User: The target is a GGDEF domain-containing protein from Coleofasciculus chthonoplastes.

Target sequence: MANRRYFDQHLHQEWHHLHIEQSPLSLILCDIDCFQTYNKIYGTAAGDECLQRIADCLRRCVKRTTDVVARYGGEEFAILLPHTNAMGAFQVAEKMREKIKSQGIEFKPPDPFNLPAPVVTVSFGVACLVDPHTDIDTLIMAANQALYLSKQQGRDRVTLSSV

Starting minibinder: QSVIDEIKKLSKKDIKKIVKALNKDNDDYPLSLDQALKFLEQFLENQKNASESSLSDSSLSSLEQAFEFYKKQQ

Predicted starting complex, target first:
């Protein structure tokens, strides 16, 4: 699994290619729903196994050698999809969400307040950049805002940014 | 804009035809019908909530092209 440094370098490379080729560049950010609670209940060893299963699932959802799946933070992953418009990126994110949920990783806290399901789920934010004059930070901020809306609107959800 | 409104009025069968046209140009990550409906719902919600009309339009252009192809098949 690529780390954040590799992802940031690859993102900058593909952003430069966008200026040359005028092709779309899509970013998906995702975060495991209520993962801190999961770790508190099942322990960090179970949390690490959960992260591994999610990472493997995410990697299986992308096809091309230019697509990058990276661990972006402790419970956050980033997916970079060069030459992919918002529709394609949305398809990938929805497939990822469905496949992760179908893993059936049990998540049954004593107080299941605000869990979307009795299994581990993931929330996604999708953004696409086609305008070479828009800087890379705008793409990242758009994906982050969309991810926040997914969490606010009930988690276990893909939100498309309006960038 | 008007294309999205027209697509919303279509039956599920007719939306399938538009999705088929879209997927001709999107071989790597083709949308299922369910995914296409979810995408359209999100896209329309973004239009409704946007105070600024500076959306990235590559997906809108793809929808417009697919809809024009669908109209030619009628």
């Amino acid at each position: 699994m690529a780390n954040r440094r590799y992802f940031d370098q690859h993102l900058h490379q593909e952003w430069h290619h966008l200026h040359i080729e005028q092709s779309p560049l899509s970013l998906i950010l995702c975060d495991i729903d209520c993962f801190q609670t999961y770790n508190k209940i099942y322990g960090t060893a179970a949390g690490d196994e959960c992260l591994q299963r999610i990472a493997d699932c995410l990697r299986r959802c992308v096809k091309r050698t230019t697509d990058v799946v990276a661990r972006y933070g402790g419970e956050e992953f980033a997916i970079l999809l060069p030459h992919t418009n918002a529709m394609g990126a949305f398809q990938v994110a929805e497939k990822m969400r469905e496949k992760i949920k179908s893993q059936g990783i049990e998540f049954k806290p004593p107080d299941p307040f605000n869990l979307p399901a009795p299994v581990v789920t993931v929330s996604f934010g999708v953004a696409c950049l086609v305008d070479p004059h828009t800087d890379i930070d705008t793409l990242i901020m758009a994906a982050n805002q969309a991810l926040y809306l997914s969490k606010q609107q009930g988690r276990d959800r893909v939100t498309l940014s309006s960038v | 804009q008007s294309v999205i409104d027209e697509i919303k009025k279509l039956s599920k069968k007719d939306i399938k035809k538009i999705v088929k046209a879209l997927n001709k140009d999107n071989d790597d990550y083709p949308l299922s019908l369910d995914q296409a409906l979810k995408f359209l719902e999100q896209f329309l919600e973004n239009q409704k909530n946007a105070s600024e009309s500076s959306l990235s339009d590559s997906s809108l252009s793809s929808l417009e092209q697919a809809f024009e192809f669908y109209k030619k098949q009628q």

All structures and outcomes here are computed predictions, not laboratory measurements.

What happens with Y to G at position 29, L to I at position 31 and N to F at position 46?

Advisor: Predicted binding is reduced, and the mutant cannot be placed reliably. Originally, binder Y29 lies against target K63, R64, G88, Q91 and V92 and hydrogen-bonds to K63 and D67. Binder L31 touches target M87 and Q91, while binder N46 bonds to the target backbone at L160 and S161. Losing the tyrosine ring or asparagine amide could each be costly.

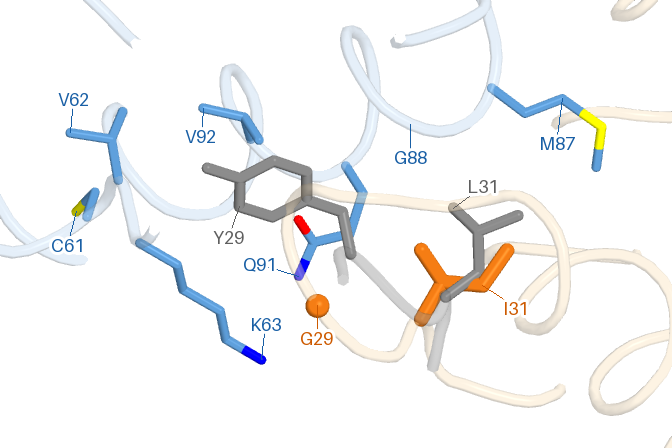
Y to G at position 29 and L to I at position 31, overlaid on the parent pose near target K63, M87 and Q91, with old side chains gray, new ones orange and target residues blue. These views use one predicted model apiece and draw its polar contacts as dashes; the text goes by what most predictions agree on, which may be fewer bonds.

User: What about F to H at position 39 and F to L at position 43?

Advisor: The predicted effect is negative, with no dependable pose. Binder F39, in helix 3, sits on a hydrophobic patch of target A86, M87, F90 and L160, whereas binder F43 only grazes L160. Polar histidine probably suits that patch poorly, though neither mutation is tested alone.

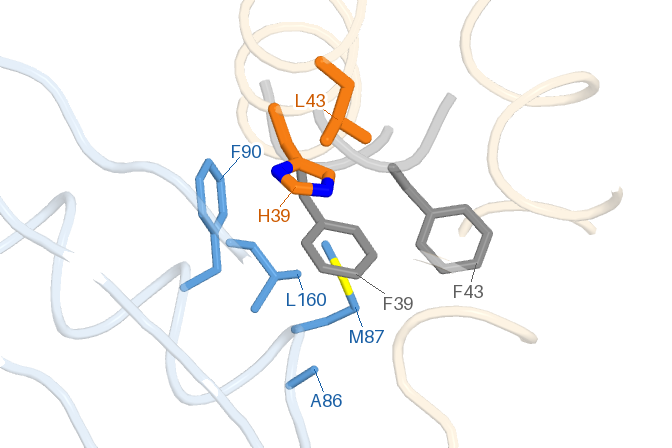
F to H at position 39 and F to L at position 43, beside target A86, M87, F90 and L160.

User: And K to Y at position 38 with F to E at position 39?

Advisor: This is expected to be a weaker binder, and its placement is uncertain. The parent's K38 rests on target F90 and forms a salt bridge with E94. Tyrosine cannot supply that charge, and glutamate would bring an acid to the hydrophobic patch.

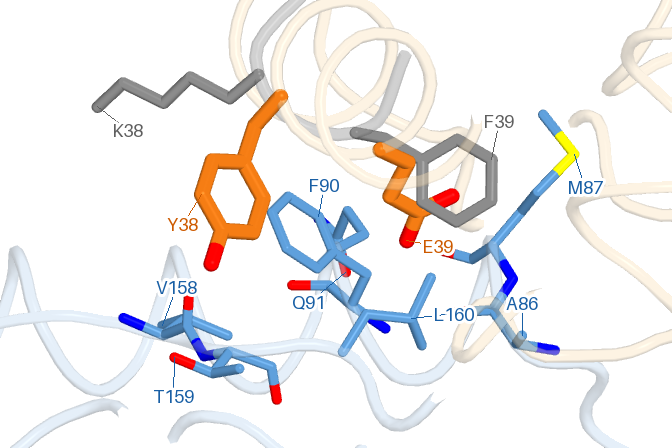
K to Y at position 38 and F to E at position 39, overlaid on the parent pose near target M87, F90 and L160.

User: What does A to I at position 21 do?

Advisor: Predicted binding is improved, and this mutant becomes the parent sequence. Neither side chain at this helix 2 position keeps contact with the target, although binder F43 now settles against target L160. Isoleucine may adjust the binder's internal packing.

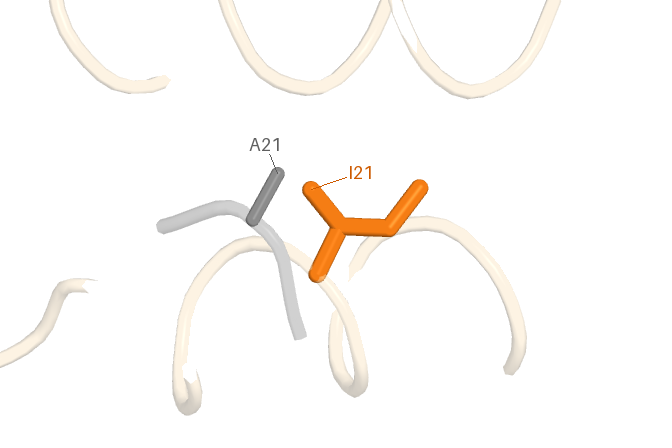
A to I at position 21, with no target residue close enough to draw.

User: How about P to A at position 30 and D to N at position 57?

Advisor: The predicted effect is negative, leaving no trustworthy pose. Binder P30, in a loop, hydrogen-bonds through its backbone to target Q91, and binder D57 only brushes target A86 and V130. Alanine could make the same bond, so proline's rigidity may matter, but the cause is unresolved.

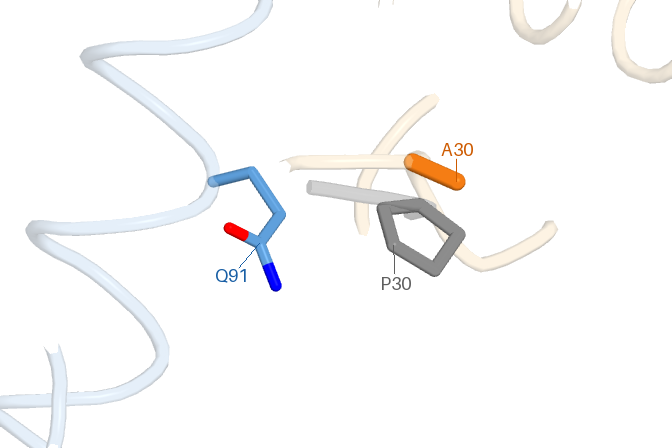
P to A at position 30, near target Q91.

User: What comes of K to Q at position 38 and Q to E at position 42?

Advisor: Predicted binding is greatly reduced, and no reliable arrangement emerges. Glutamine lacks the charge that pairs binder K38 with target E94. Binder Q42 hydrogen-bonds to the target strand's backbone at V158 and L160, and glutamate, though similar in shape, cannot donate hydrogen bonds. Both losses may contribute.

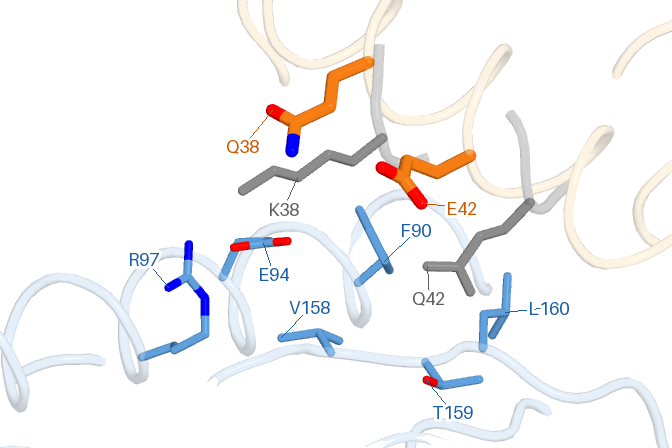
K to Q at position 38 and Q to E at position 42, near target E94, V158 and L160.

User: Suppose we make L to S at position 55, S to E at position 59 and S to L at position 62?

Advisor: This is expected to be a stronger binder and becomes the parent sequence. In helix 4, position 55 gives up its packing on target V163. Position 59 trades a hydrogen bond to target M87's backbone for one to A86's, and now lies against N85 and A86. Binder L62 only skims target N85. Glutamate's longer reach may help, but the mutations share the credit.

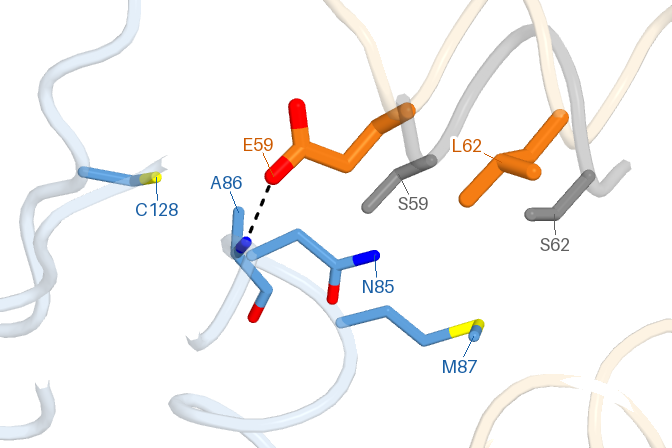
S to E at position 59 and S to L at position 62, beside target N85, A86 and M87.

User: What about A to F at position 36 and S to P at position 54?

Advisor: The predicted effect is strongly positive, making this the new parent sequence. Binder P54 meets target D131, which serine did not, and may steady the start of helix 4. Binder F36 has no lasting target contact here. Binder Q42 and L63 gain packing on target F90 and M87, respectively, while binder Y29, F43 and N46 lose contacts. The contacts only partly explain so large a gain.

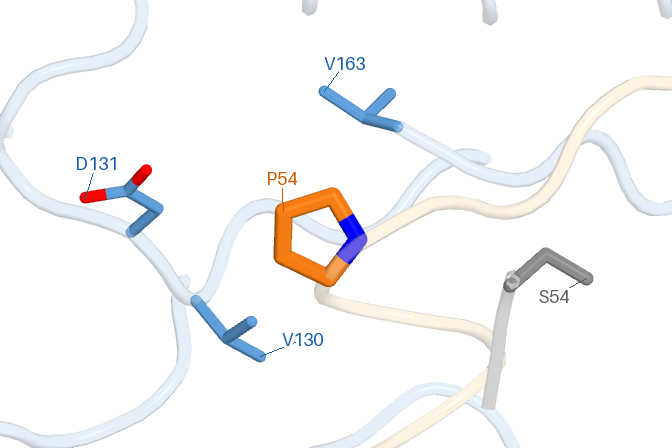
S to P at position 54, with the old binder overlaid on the new pose, near target V130, D131 and V163.

User: And L to I at position 31 with Q to V at position 35?

Advisor: Predicted binding is improved, and both mutations join the parent sequence. Binder I31 keeps leucine's contacts with target M87 and Q91. Binder V35 covers target F90, Q91 and E94, where glutamine reached only E94, so a compact nonpolar group seems to fit this helix face. Binder F36 now reaches target M87 in place of binder L63, and the backbone bond to target Q91 shifts from binder P30 to S32.

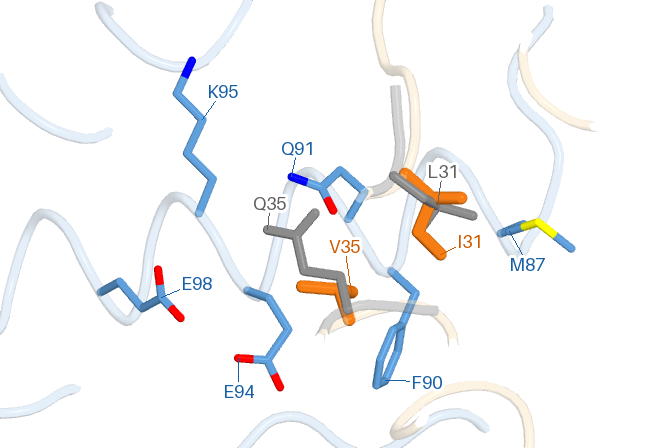
L to I at position 31 and Q to V at position 35, against target M87, F90, Q91 and E94.

User: What happens with V to R at position 35 and Q to Y at position 42?

Advisor: A much weaker binder is expected. Binder R35 gains a hydrogen bond to target Q91 and a salt bridge with E98, but leaves F90. Binder Y42 keeps the bond to target V158 while losing T159 and L160. Binder K38 also loses its salt bridge. The new polar contacts apparently cannot replace the original fit.

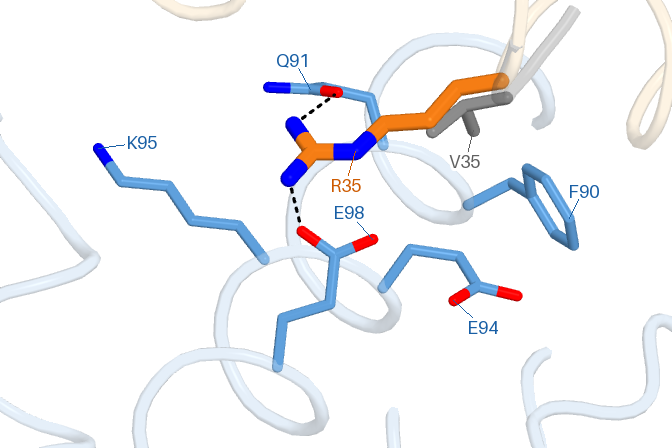
V to R at position 35, near target F90, Q91, E94 and E98.

User: How about D to E at position 28, K to Y at position 38 and P to Y at position 54?

Advisor: The predicted effect is strongly negative. Binder E28 keeps its backbone bond to target K63 but loses aspartate's salt bridge with R64. Binder Y38 still touches target F90 without pairing with E94, and binder Y54 meets target S162 instead of D131. The lost charge pairs are plausible causes, though none is isolated.

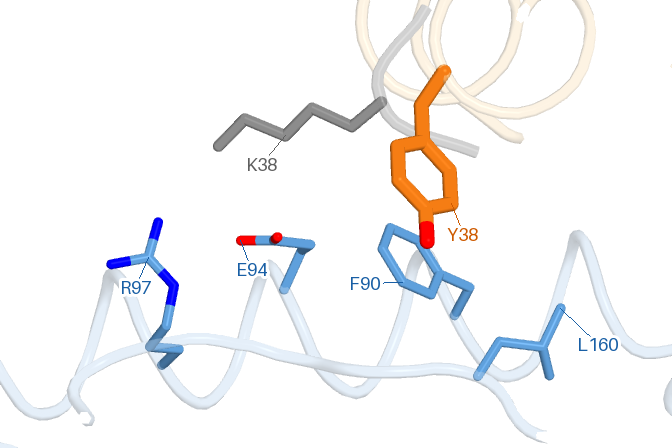
K to Y at position 38, beside target F90, E94 and R97.

User: What about P to Y at position 30, F to L at position 39 and Q to G at position 42?

Advisor: Predicted binding is sharply reduced. Binder Y30, like proline, hardly reaches target Q91. Binder L39 keeps much of the hydrophobic patch but misses target A86. Glycine at 42 gives up all of glutamine's target contacts and may loosen helix 3, and binder N46 loses its bond to target L160. Polar contacts gained elsewhere do not appear to compensate.

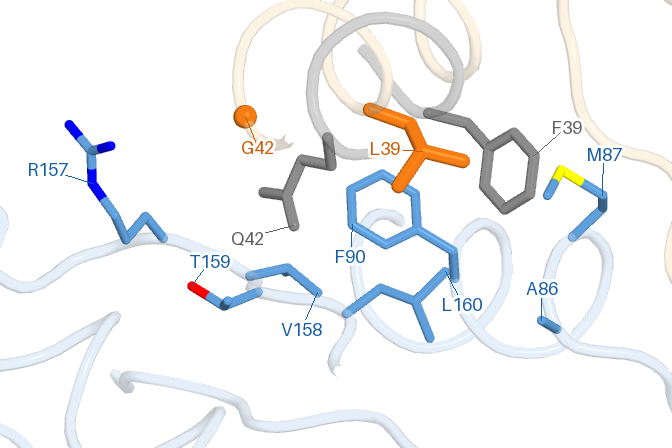
F to L at position 39 and Q to G at position 42, near target A86, F90, V158 and L160.

User: What does N to D at position 46 do by itself?

Advisor: This mutant is expected to be a far weaker binder. Binder N46 hydrogen-bonds to target L160's backbone, whereas aspartate merely brushes target Q153. Binder K38 and F39 also slip from target F90 and A86, respectively. Asparagine probably donates to a backbone carbonyl, which aspartate cannot do.

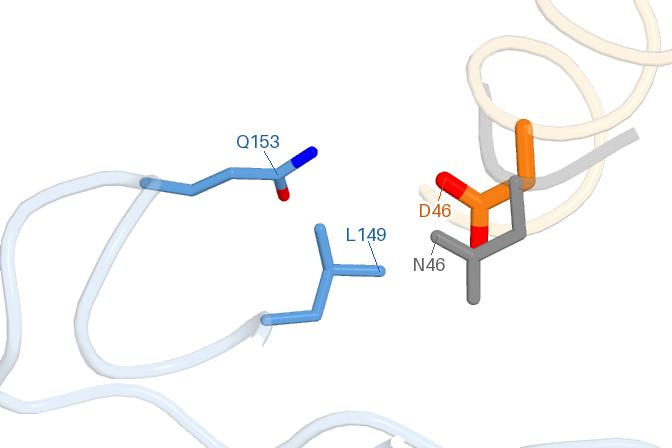
N to D at position 46, with the old binder overlaid on the new pose, near target L149 and Q153.

User: And D to E at position 28, Q to T at position 42 and S to N at position 55?

Advisor: Predicted binding is greatly reduced. Binder E28 again misses the salt bridge with target R64. Binder T42 seems too short to make glutamine's bonds to the strand. The parent's S55 by now lies against target V163 and shares a backbone hydrogen bond with it, and asparagine keeps neither. A new salt bridge between binder E45 and target R157 does not offset these losses.

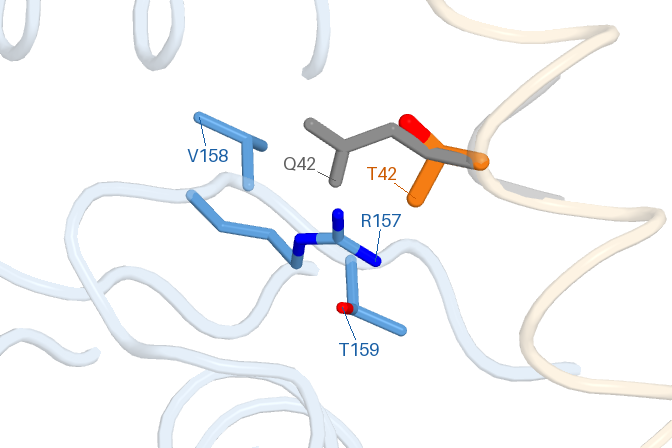
Q to T at position 42, with the old binder overlaid on the new pose, near target R157, V158 and T159.

User: What comes of F to A at position 36 and K to A at position 38?

Advisor: The predicted effect is strongly negative. Binder A36 no longer reaches target M87, and binder A38 touches target F90 but cannot pair with E94. Binder P54 and S55 also lose interactions, suggesting that trimming helix 3 disturbs how helix 4 sits.

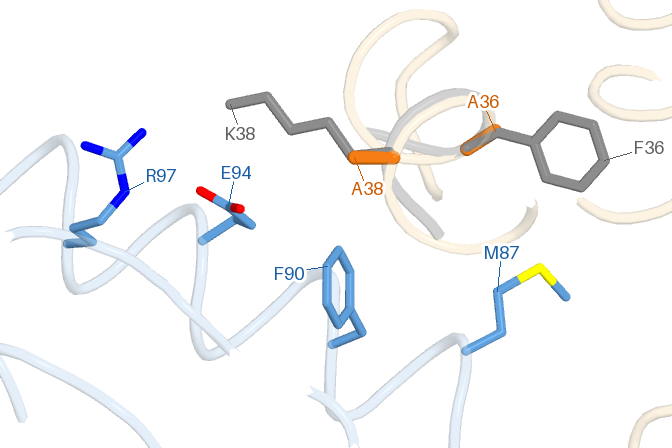
F to A at position 36 and K to A at position 38, near target M87, F90 and E94.

User: How about S to I at position 55?

Advisor: A much weaker binder is expected. Isoleucine loses serine's packing and backbone bond with target V163, while binder S53, P54 and S58 lose contacts with target V163, D131 and V130, respectively. A small side chain probably lets this part of the binder approach the target's chain end closely.

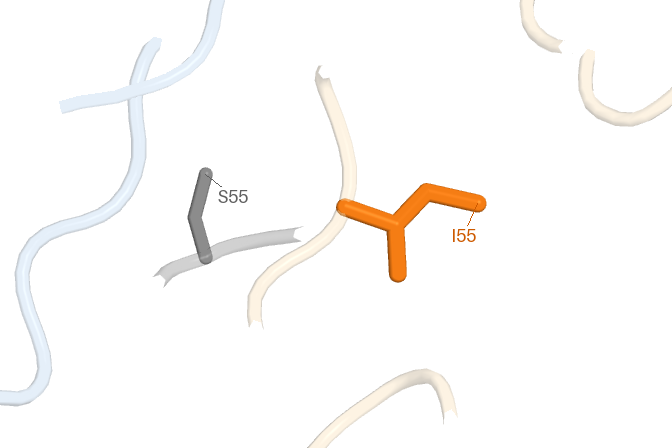
S to I at position 55, with the old binder overlaid on the new pose and no target residue close enough to draw.

User: What about Y to H at position 29 and S to M at position 55?

Advisor: Predicted binding is sharply reduced, with no credible pose. The parent's Y29 nestles among target V62, K63, R64 and V92, hydrogen-bonding to K63 and D67. Histidine is shorter and may not span that site, while methionine adds bulk beside target V163. Either could be responsible.

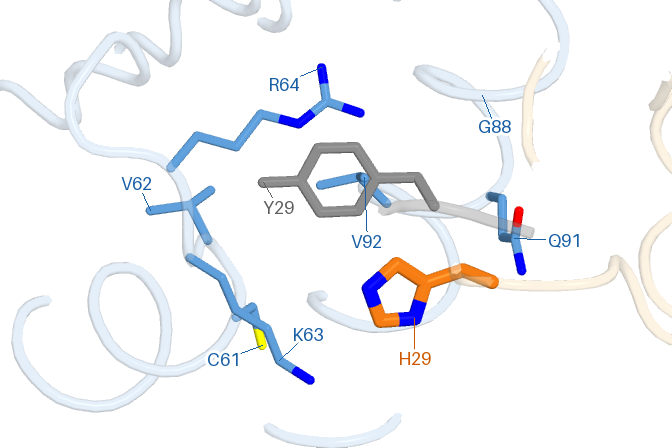
Y to H at position 29, among target V62, K63, R64 and V92.

User: What does D to E at position 5 do?

Advisor: Predicted binding is essentially unchanged, so the parent sequence keeps D5. This helix 1 position has no sustained target contact with either residue, and the charge is preserved.

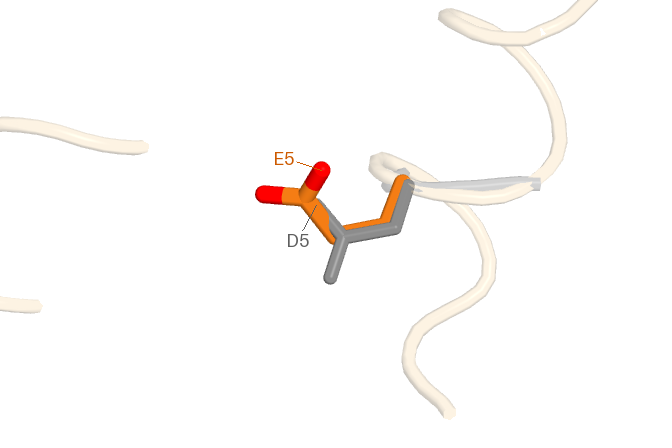
D to E at position 5, with no target residue near enough to show.

User: And P to E at position 30 with I to L at position 31?

Advisor: The predicted effect is negative. Binder E30 gains a backbone bond to target Q91, but binder L31 loses Q91 and keeps only M87. Binder Y29 also slips from target V62 and R64, and binder S55 loses its bond to target V163. Proline and isoleucine may together hold the loop in a shape that seats the tyrosine.

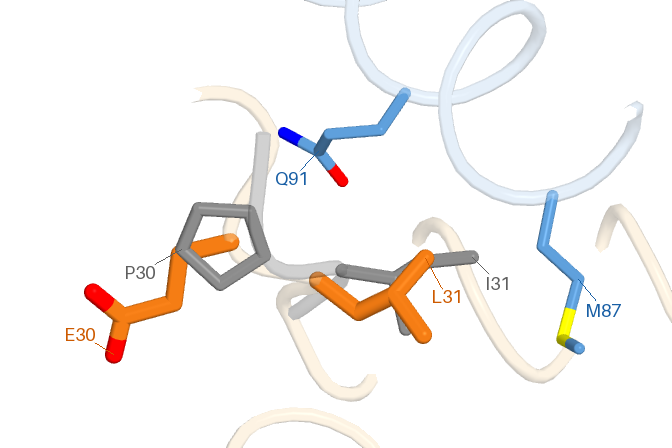
P to E at position 30 and I to L at position 31, near target M87 and Q91.

User: Which design is best overall, and what does this target want?

Advisor: The best is the current parent sequence, carrying I21, I31, V35, F36, P54, S55, E59 and L62. It has a confidently modelled interface and is expected to be a far stronger binder than the start.

Final sequence: QSVIDEIKKLSKKDIKKIVKILNKDNDDYPISLDVFLKFLEQFLENQKNASESPSSDSELSLLEQAFEFYKKQQ

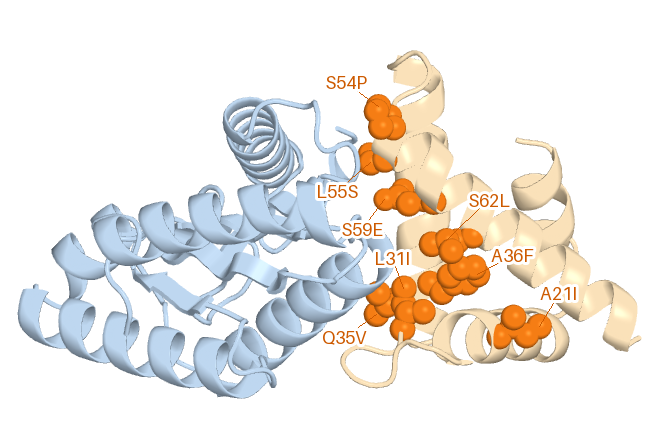
The final complex, with the target pale blue, the binder pale orange and side chains that differ from the start as orange spheres.

The predictions favor nonpolar cover around target A86, M87, F90 and L160, supplied by binder L22, I31, V35, F36 and F39. On one side, they favor a rigid loop with tyrosine at 29 reaching target K63 and D67, and aspartate at 28 pairing with target R64. Along helix 3, they favor lysine at 38 for target E94, and amides at 42 and 46 to bond with the target backbone at V158 and L160. In helix 4, they favor proline at 54 against target D131, small serine at 55 beside V163 and glutamate at 59 against A86.

They disfavor polar residues at 39, arginine at 35, loss of the charge at 38, acids at 42 or 46, and bulk at 55. The preferences at 46 and 55 are the firmest of these, because they rest on single mutations, while the others are inferred from mutations made together.